Scientist: The target is FMN reductase (NADPH) from Lactobacillales: MTKVTLIAGANSLTSRLNGLVEYTQQILIDHQIQTQVIQVHMLPAESLLTADISDLRLQAVTQQVLSSDGVLVFTPIYKGSFSGILKTYLDLLPQKALSDKVVYALGFGGSKHHLLALQYALEPVLKELGTEDLLQSTFVTQDQVIKNDRNFTVDEDAKKRINHQLDQFTRRLAHEQKEIKLWEKIV

The starting minibinder is: DAEELRRLLRRARREYVRRARRQGLKIRERSIPRIIEIALQGAPDDIYESVSREMRAEMLEVIRRQ

Folding the sequences together gives this model.
């Protein structure tokens, strides 16, 4: 079964970034994709800060990343770049952890100009982690995600841009699934 | 018995490439680890390591020639 890990780089569960996480997760579930969310801010903080890769809780979430066919990465834009806690976790991944994976990044912030932060700060880190299948990142402005009492609402224009990229993402994963099913019929 | 396994897997690889071409399905490097895992599930570790290395080399050559 196809697996996708969603890595959420916001500092709280109440961040409007989580509206993007929930929206994208539902689309993946509708494509019958198994999903797991890593909320980086909920990982053991001392182990993150001291780079304690022997911590079994970090090992468990890292194993979810390594076993995934695709990875979505979500970040707020802080100080013109992707979030520091996201970088702290990404630094703990083994070399080439994103090899053989389709990767798609989403940024969230106040200014459209911060798409450059995705392109020039985050994407190079994702490529250094080994992905050769990195989709063009999507940037969503803060006014395009509204927090209601119990949920988040994503603007229709943002949804259209995200849907386009997720269609590409799921098609690339489906191609691999066809390769594997064909192989299974023969062996 | 490793020789029989290698022979069977080379035959399977040739059929796989033939059917993939007929369907217009490009074989991708990212699929190789799972292809190997399926083929060698349950194999003893020493056989797994030697045969998987050979399979990977053969599959990379298939991809290069696509």
């Amino acid at each position: 079964m196809t697996k996708v890990t969603l890595i959420a780089g916001a500092n709280s569960l109440t961040s409007r970034l989580n509206g993007l996480v929930e929206y994208t997760q539902q689309i993946l579930i509708d494509h019958q994709i198994q999903t797991q969310v890593i909320q980086v801010h909920m990982l053991p903080a001392e182990s993150l800060l001291t780079a304690d890769i022997s911590d079994l809780r970090l090992q468990a979430v890292t194993q979810q990343v390594l076993s995934s066919d695709g990875v979505l990465v979500f970040t707020p834009i802080y100080k013109g770049s992707f979030s520091g806690i996201l970088k702290t976790y990404l630094d703990l991944l083994p070399q080439k952890a994103l090899s053989d994976k389709v990767v798609y990044a989403l940024g969230f912030g106040g200014s459209k100009h911060h798409l450059l932060a995705l392109q020039y700060a985050l994407e190079p880190v994702l490529k250094e982690l080994g992905t050769e299948d990195l989709l063009q990142s999507t940037f969503v402005t803060q006014d395009q995600v509204i927090k209601n009492d119990r949920n988040f609402t994503v603007d229709e224009d943002a949804k259209k841009r995200i849907n386009h990229q997720l269609d590409q993402f799921t098609r690339r994963l489906a191609h691999e699934q066809k390769e594997i099913k064909l192989w299974e019929k023969i062996v | 018995d490793a020789e029989e396994l290698r022979r069977l897997l080379r035959r399977a690889r040739r059929e796989y490439v033939r059917r993939a071409r007929r369907q217009g399905l490009k074989i991708r490097e990212r699929s190789i680890p799972r292809i190997i895992e399926i083929a060698l599930q349950g194999a003893p570790d020493d056989i797994y390591e030697s045969v998987s290395r050979e399979m990977r080399a053969e599959m990379l050559e298939v991809i290069r020639r696509q």

All structures and binding effects here are model predictions, so experiments might show something different.

Do the binder substitutions p.Ile38Asn and p.Ala39Leu improve binding?

Colleague: No, predicted binding worsens. Both original helix 2 residues rest against target Trp183, and Ile38 also meets target Glu184. The variant has no reliable pose; added polarity at 38 or bulk at 39 may suit the tryptophan ring poorly.

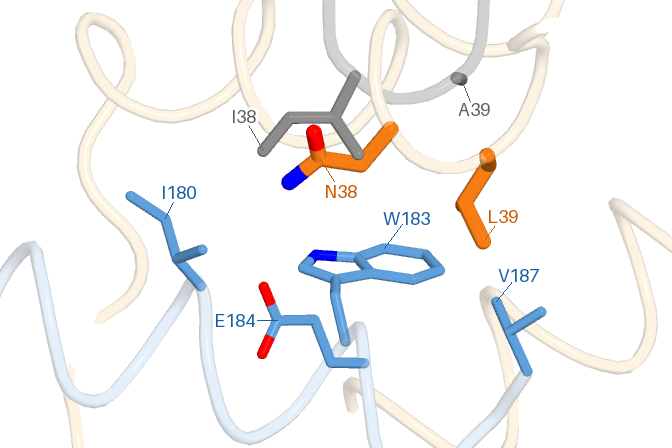
Substitutions p.Ile38Asn and p.Ala39Leu near target Trp183 and Glu184, with old side chains gray, new ones orange and target residues blue. Here and below, any dashes link polar atoms that lie close in one sampled model; a bond that most other predictions lack is treated as absent in the text.

Scientist: Would p.Arg19Lys with p.Gln23Tyr beat the incumbent, our best design so far?

Colleague: Probably not; it is predicted to fall short. On helix 1, Arg19 lies against target Leu182 and Ile186, while Gln23 only grazes Leu182. The variant's placement is uncertain, leaving the cause open.

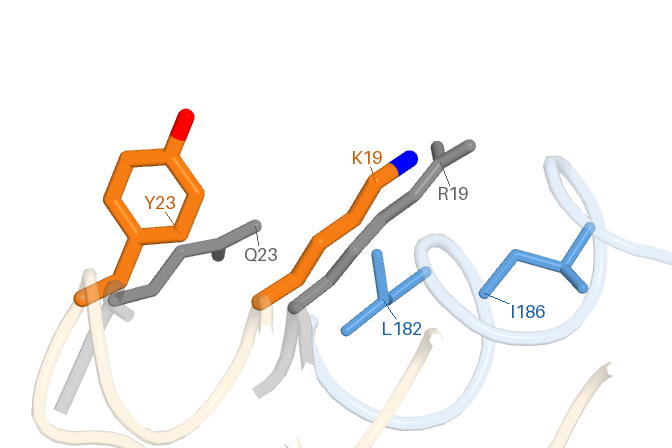
Substitutions p.Arg19Lys and p.Gln23Tyr, overlaid on the earlier pose, near target Leu182 and Ile186.

Scientist: Is binding preserved, improved or reduced following p.Arg21Gln?

Colleague: Preserved, in the prediction. Neither side chain at this helix 1 position keeps contact with the target. The starting design remains the incumbent.

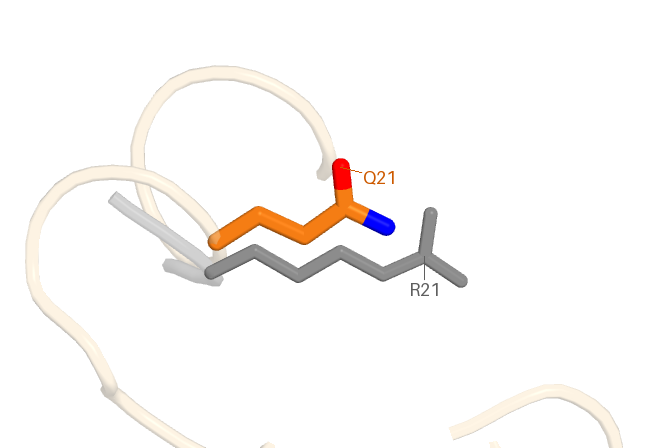
Substitution p.Arg21Gln, with no target residue close enough to draw.

Scientist: Do p.Ile35Phe and p.Ile38Arg improve binding?

Colleague: No, modelled binding worsens. Both isoleucines offer target Trp183 nonpolar surface, and Ile35's backbone hydrogen-bonds to it. A larger ring or a charge could disturb that fit, but no dependable pose emerges.

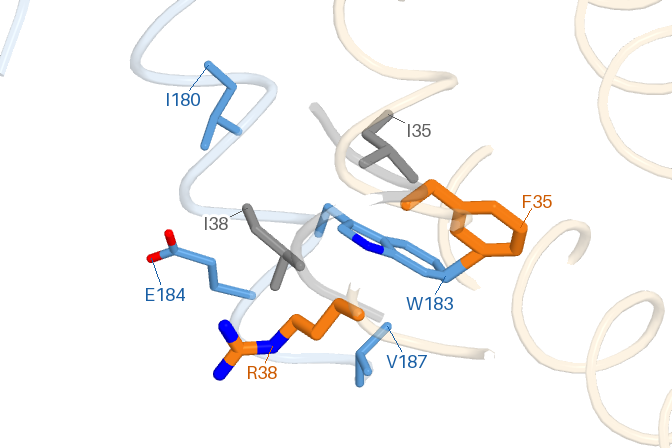
Substitutions p.Ile35Phe and p.Ile38Arg near target Trp183 and Glu184.

Scientist: Would a design with p.Glu29Ala and p.Ser31Asp beat the incumbent?

Colleague: Probably not; it is predicted to fall far short. On helix 2, Glu29 sits near the like-charged target Glu132, and Ser31 hydrogen-bonds to target Glu179. The new contacts are uncertain, but Asp31 might repel Glu179, outweighing any relief at 29.

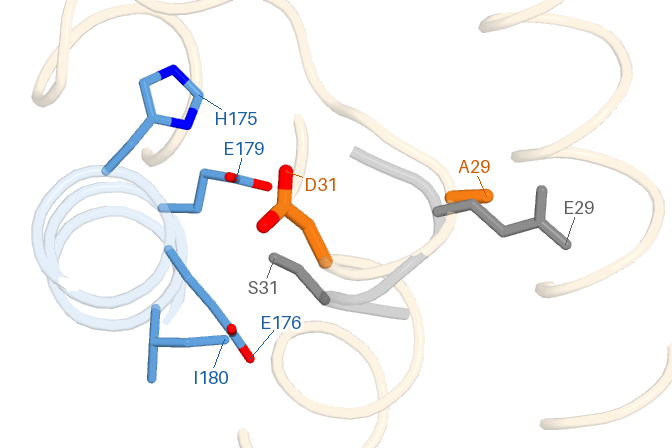
Substitutions p.Glu29Ala and p.Ser31Asp, overlaid on the earlier pose, near target Glu176 and Glu179.

Scientist: How does binding fare following p.Arg34Lys?

Colleague: It is predicted to improve. On helix 2, Arg34 forms a salt bridge with target Asp69 and touches target Ile180. Lysine keeps both and adds packing and a salt bridge with target Glu176, so its shorter chain may fit better between the acids. This becomes the incumbent.

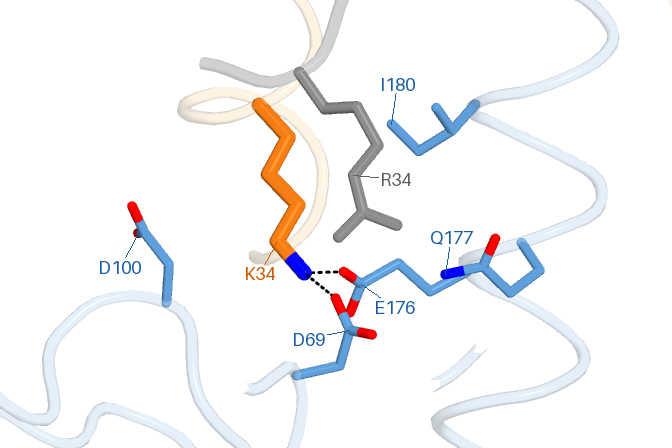
Substitution p.Arg34Lys near target Asp69, Glu176 and Ile180.

Scientist: Do p.Arg28Lys and p.Ala39Gly improve binding?

Colleague: Yes, in the prediction, and both carry forward. In the binder's loop, Lys28 keeps arginine's packing against target His175 and Glu179 and its backbone hydrogen bond to Glu179. Gly39 largely gives up alanine's contact with target Trp183. These contacts don't explain the gain.

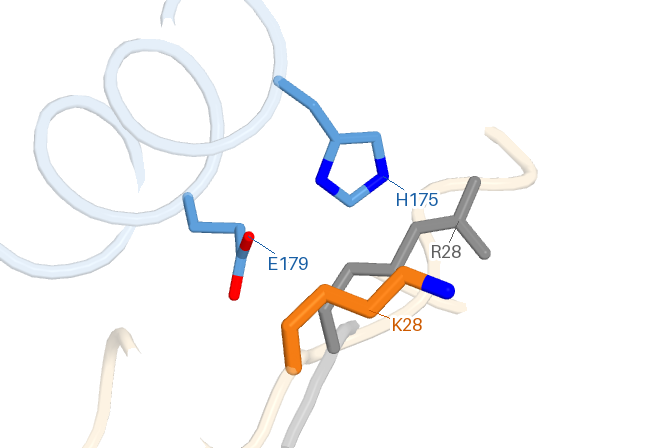
Substitution p.Arg28Lys near target His175 and Glu179.

Scientist: Would adding p.Glu29Arg and p.Ile35Leu beat that incumbent?

Colleague: Most likely, yes; computed binding improves, and both are kept. Arg29 replaces a like-charge encounter with a salt bridge to target Glu132, while Leu35 retains isoleucine's contacts with target Trp183. Binder Arg30 gains packing against target Asp100 and Lys101 but loses a hydrogen bond to target Arg172's backbone. The charge reversal is a plausible contributor, though neither substitution is isolated.

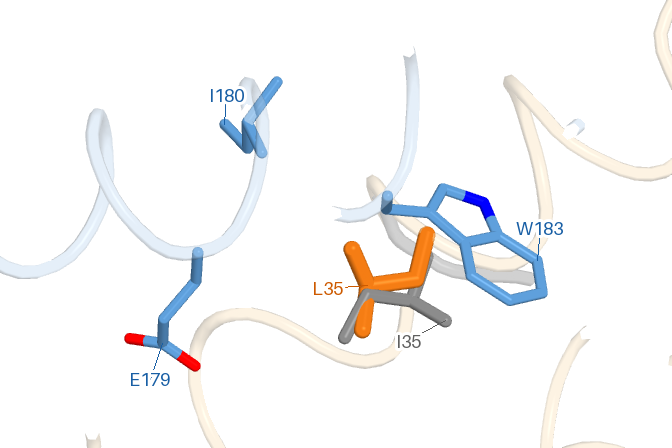
Substitution p.Ile35Leu near target Ile180 and Trp183.

Scientist: Is binding preserved, improved or reduced following p.Leu35Met?

Colleague: Reduced, as modelled. Methionine keeps the packing and backbone hydrogen bond with target Trp183, and binder Ser31 gains packing against target Glu179. The contacts leave the decline unexplained, though methionine's flexibility might carry a cost.

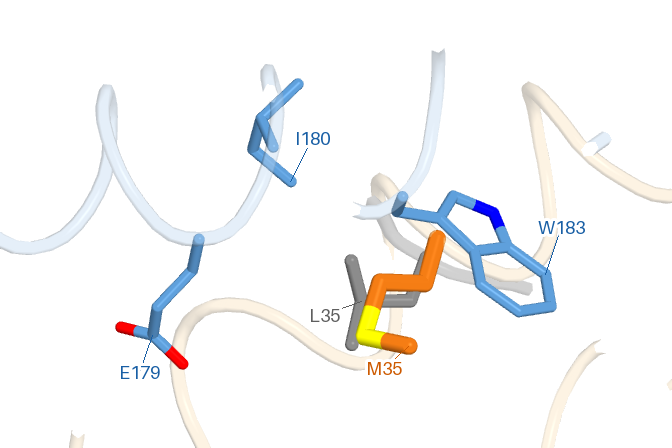
Substitution p.Leu35Met near target Glu179 and Trp183.

Scientist: Does pairing p.Lys26Asn with p.Leu35Met improve binding?

Colleague: No, predicted binding is far worse. Met35 still meets target Trp183, but Asn26 loses the loop's backbone hydrogen bond to target His175, only brushing it and Glu179. Binder Tyr16 loses its hydrogen bond and Arg30 leaves target Lys101, although binder Met59 reaches Trp183. Since p.Leu35Met alone costs less, the loop substitution probably adds harm.

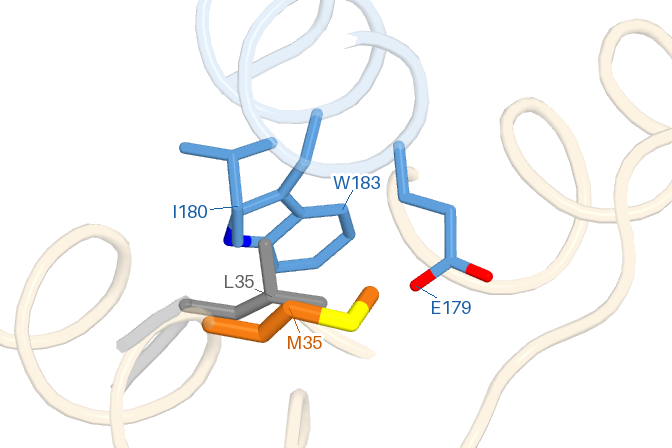
Substitution p.Leu35Met near target Ile180 and Trp183.

Scientist: Would p.Arg30Tyr with p.Met55Phe beat the incumbent?

Colleague: Probably not; it is expected to fall far short. Binder Arg30 forms salt bridges with target Asp133 and Glu176, while Met55, on helix 3, touches target Trp183. The new pose is unresolved. Neutral tyrosine cannot replace those bridges, but phenylalanine may contribute too.

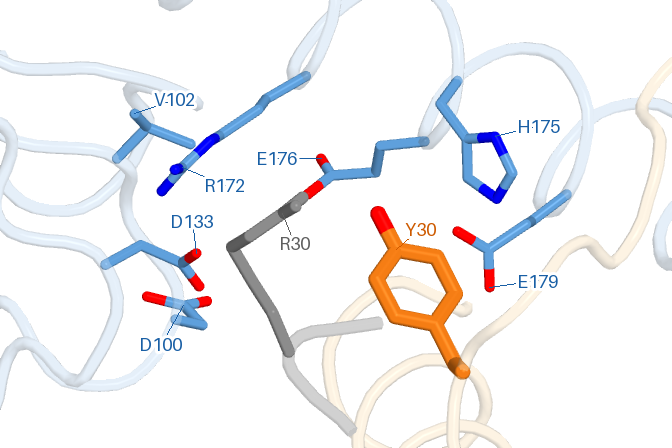
Substitution p.Arg30Tyr, overlaid on the earlier pose, near target Asp133 and Glu176.

Scientist: What happens to binding following p.Glu15Asp and p.Ile38Phe?

Colleague: It is predicted to weaken. Asp15, on helix 1, still touches target Ile186, and Phe38 adds target Val187 to isoleucine's partners, Trp183 and Glu184. No lost contact explains this; touching more of the target need not mean fitting better.

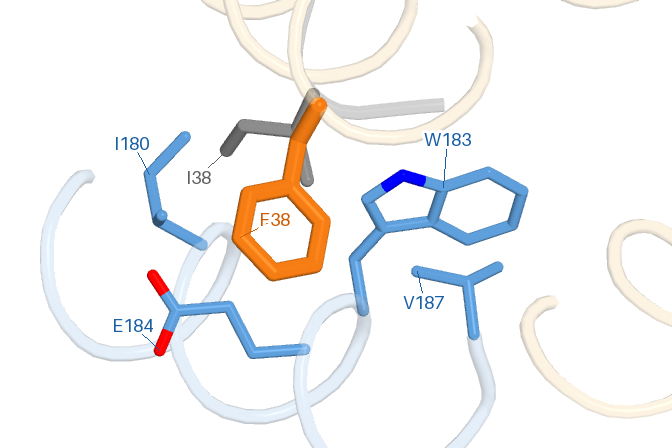
Substitution p.Ile38Phe near target Trp183, Glu184 and Val187.

Scientist: Do p.Ala12Ser and p.Tyr16Arg improve binding?

Colleague: No, computed binding is far worse. On helix 1, Ser12 loses alanine's contact with target Trp183. Tyr16 spans target Glu179, Leu182, Trp183 and Ile186 and hydrogen-bonds to Glu179's backbone, whereas Arg16 holds only Ile186, through packing and a bond to its backbone. The pose shifts: binder Val17 and Ala20 reach Trp183, while Glu15 and Arg19 lose their packing. This largely nonpolar patch probably suits the original pair better.

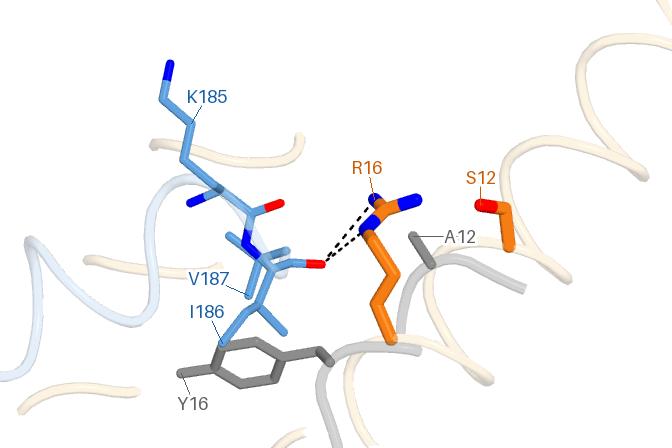
Substitutions p.Ala12Ser and p.Tyr16Arg near target Lys185, Ile186 and Val187, with the old binder overlaid on the new pose.

Scientist: Would p.Leu25Lys with p.Leu35Ile beat the incumbent?

Colleague: Probably not; the prediction puts it far behind, without a trustworthy pose. The loop's Leu25 nestles against target His175, Lys178 and Glu179, so lysine there might repel Lys178. The return to isoleucine beside target Trp183 could also matter.

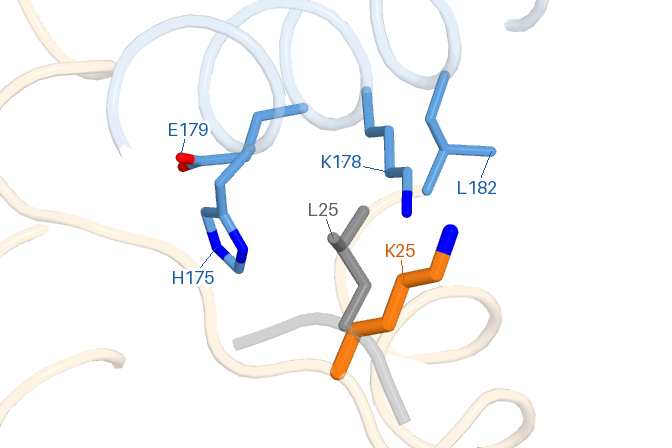
Substitution p.Leu25Lys, overlaid on the earlier pose, near target His175, Lys178 and Glu179.

Scientist: Is binding preserved, improved or reduced following p.Ala12Trp and p.Lys34Asn?

Colleague: Greatly reduced, in the prediction. Tryptophan may crowd the spot where alanine meets target Trp183, and asparagine lacks the charge for lysine's bridges to target Asp69 and Glu176. With the pose unsettled, either explanation is tentative.

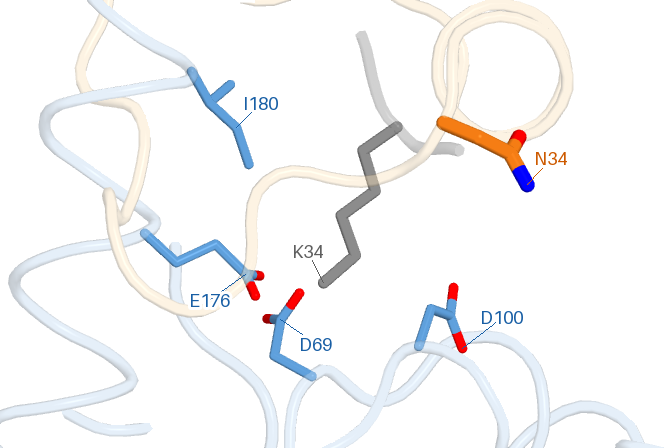
Substitution p.Lys34Asn, overlaid on the earlier pose, near target Asp69 and Glu176.

Scientist: Do p.Arg19Glu and p.Lys28Ser improve binding?

Colleague: No, the modelled effect is roughly neutral, so the incumbent stays. Glu19 keeps target Leu182 but loses Ile186. Ser28 retains the backbone bond to target Glu179 and trades lysine's packing for another hydrogen bond to it. Binder Arg30 gains contacts with target Arg172 and Glu176, and Ser31 with Glu179, perhaps offsetting the losses.

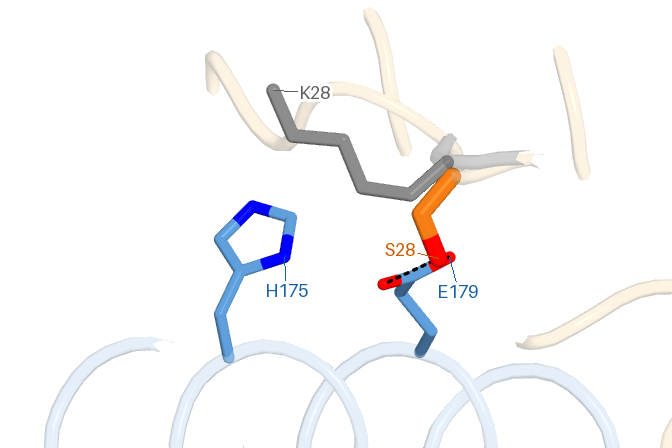
Substitution p.Lys28Ser near target His175 and Glu179.

Scientist: Would p.Tyr16Phe with p.Arg30Leu beat the incumbent?

Colleague: Probably not; it is predicted to fall far short. Phenylalanine lacks the hydroxyl that bonds to target Glu179's backbone, and leucine cannot form salt bridges with target Asp133 and Glu176. Either loss could matter, and the variant cannot be placed reliably.

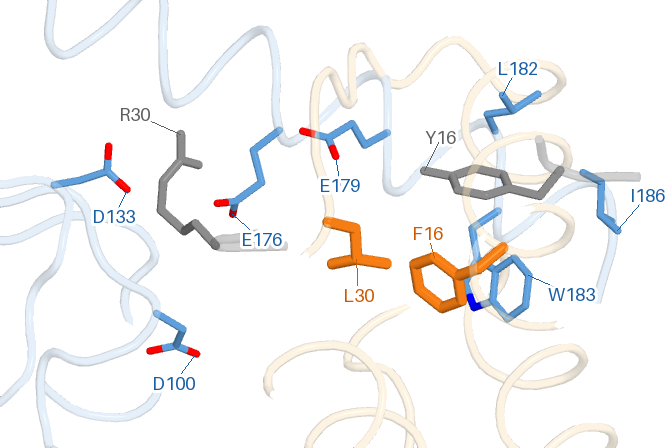
Substitutions p.Tyr16Phe and p.Arg30Leu, overlaid on the earlier pose, near target Asp133, Glu176 and Glu179.

Scientist: Which design is best overall?

Colleague: The one carrying p.Arg28Lys, p.Glu29Arg, p.Arg34Lys, p.Ile35Leu and p.Ala39Gly. It is predicted to bind far better than the start, with a confidently modelled interface: DAEELRRLLRRARREYVRRARRQGLKIKRRSIPKLIEIGLQGAPDDIYESVSREMRAEMLEVIRRQ

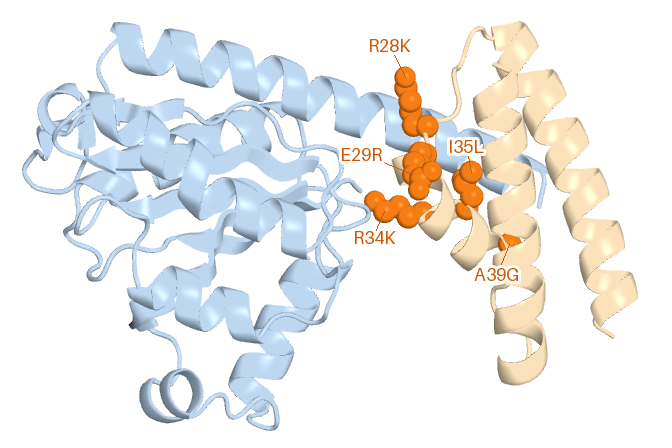
The final complex, with the target pale blue, the binder pale orange and side chains that differ from the start as orange spheres.

Scientist: What does this target want from a binder?

Colleague: The predictions favor positive charges facing its acids: binder Arg29 at target Glu132, Arg30 at Asp133 and Glu176, and Lys34 at Asp69 and Glu176. Around target Trp183, they favor a largely nonpolar binder surface of small Ala12, aromatic Tyr16, and aliphatic Leu35, Ile38 and Met55. Binder Leu25, Ser31 and the backbones at 26 and 28 engage target His175 and Glu179.

They favor lysine over arginine at binder position 34, and leucine over methionine at 35. Other cautions rest on paired substitutions and are less certain: avoid removing the binder's charges at 30 or 34, introducing charge at 16, 25 or 31, placing asparagine at 26, or adding bulk or polarity around target Trp183.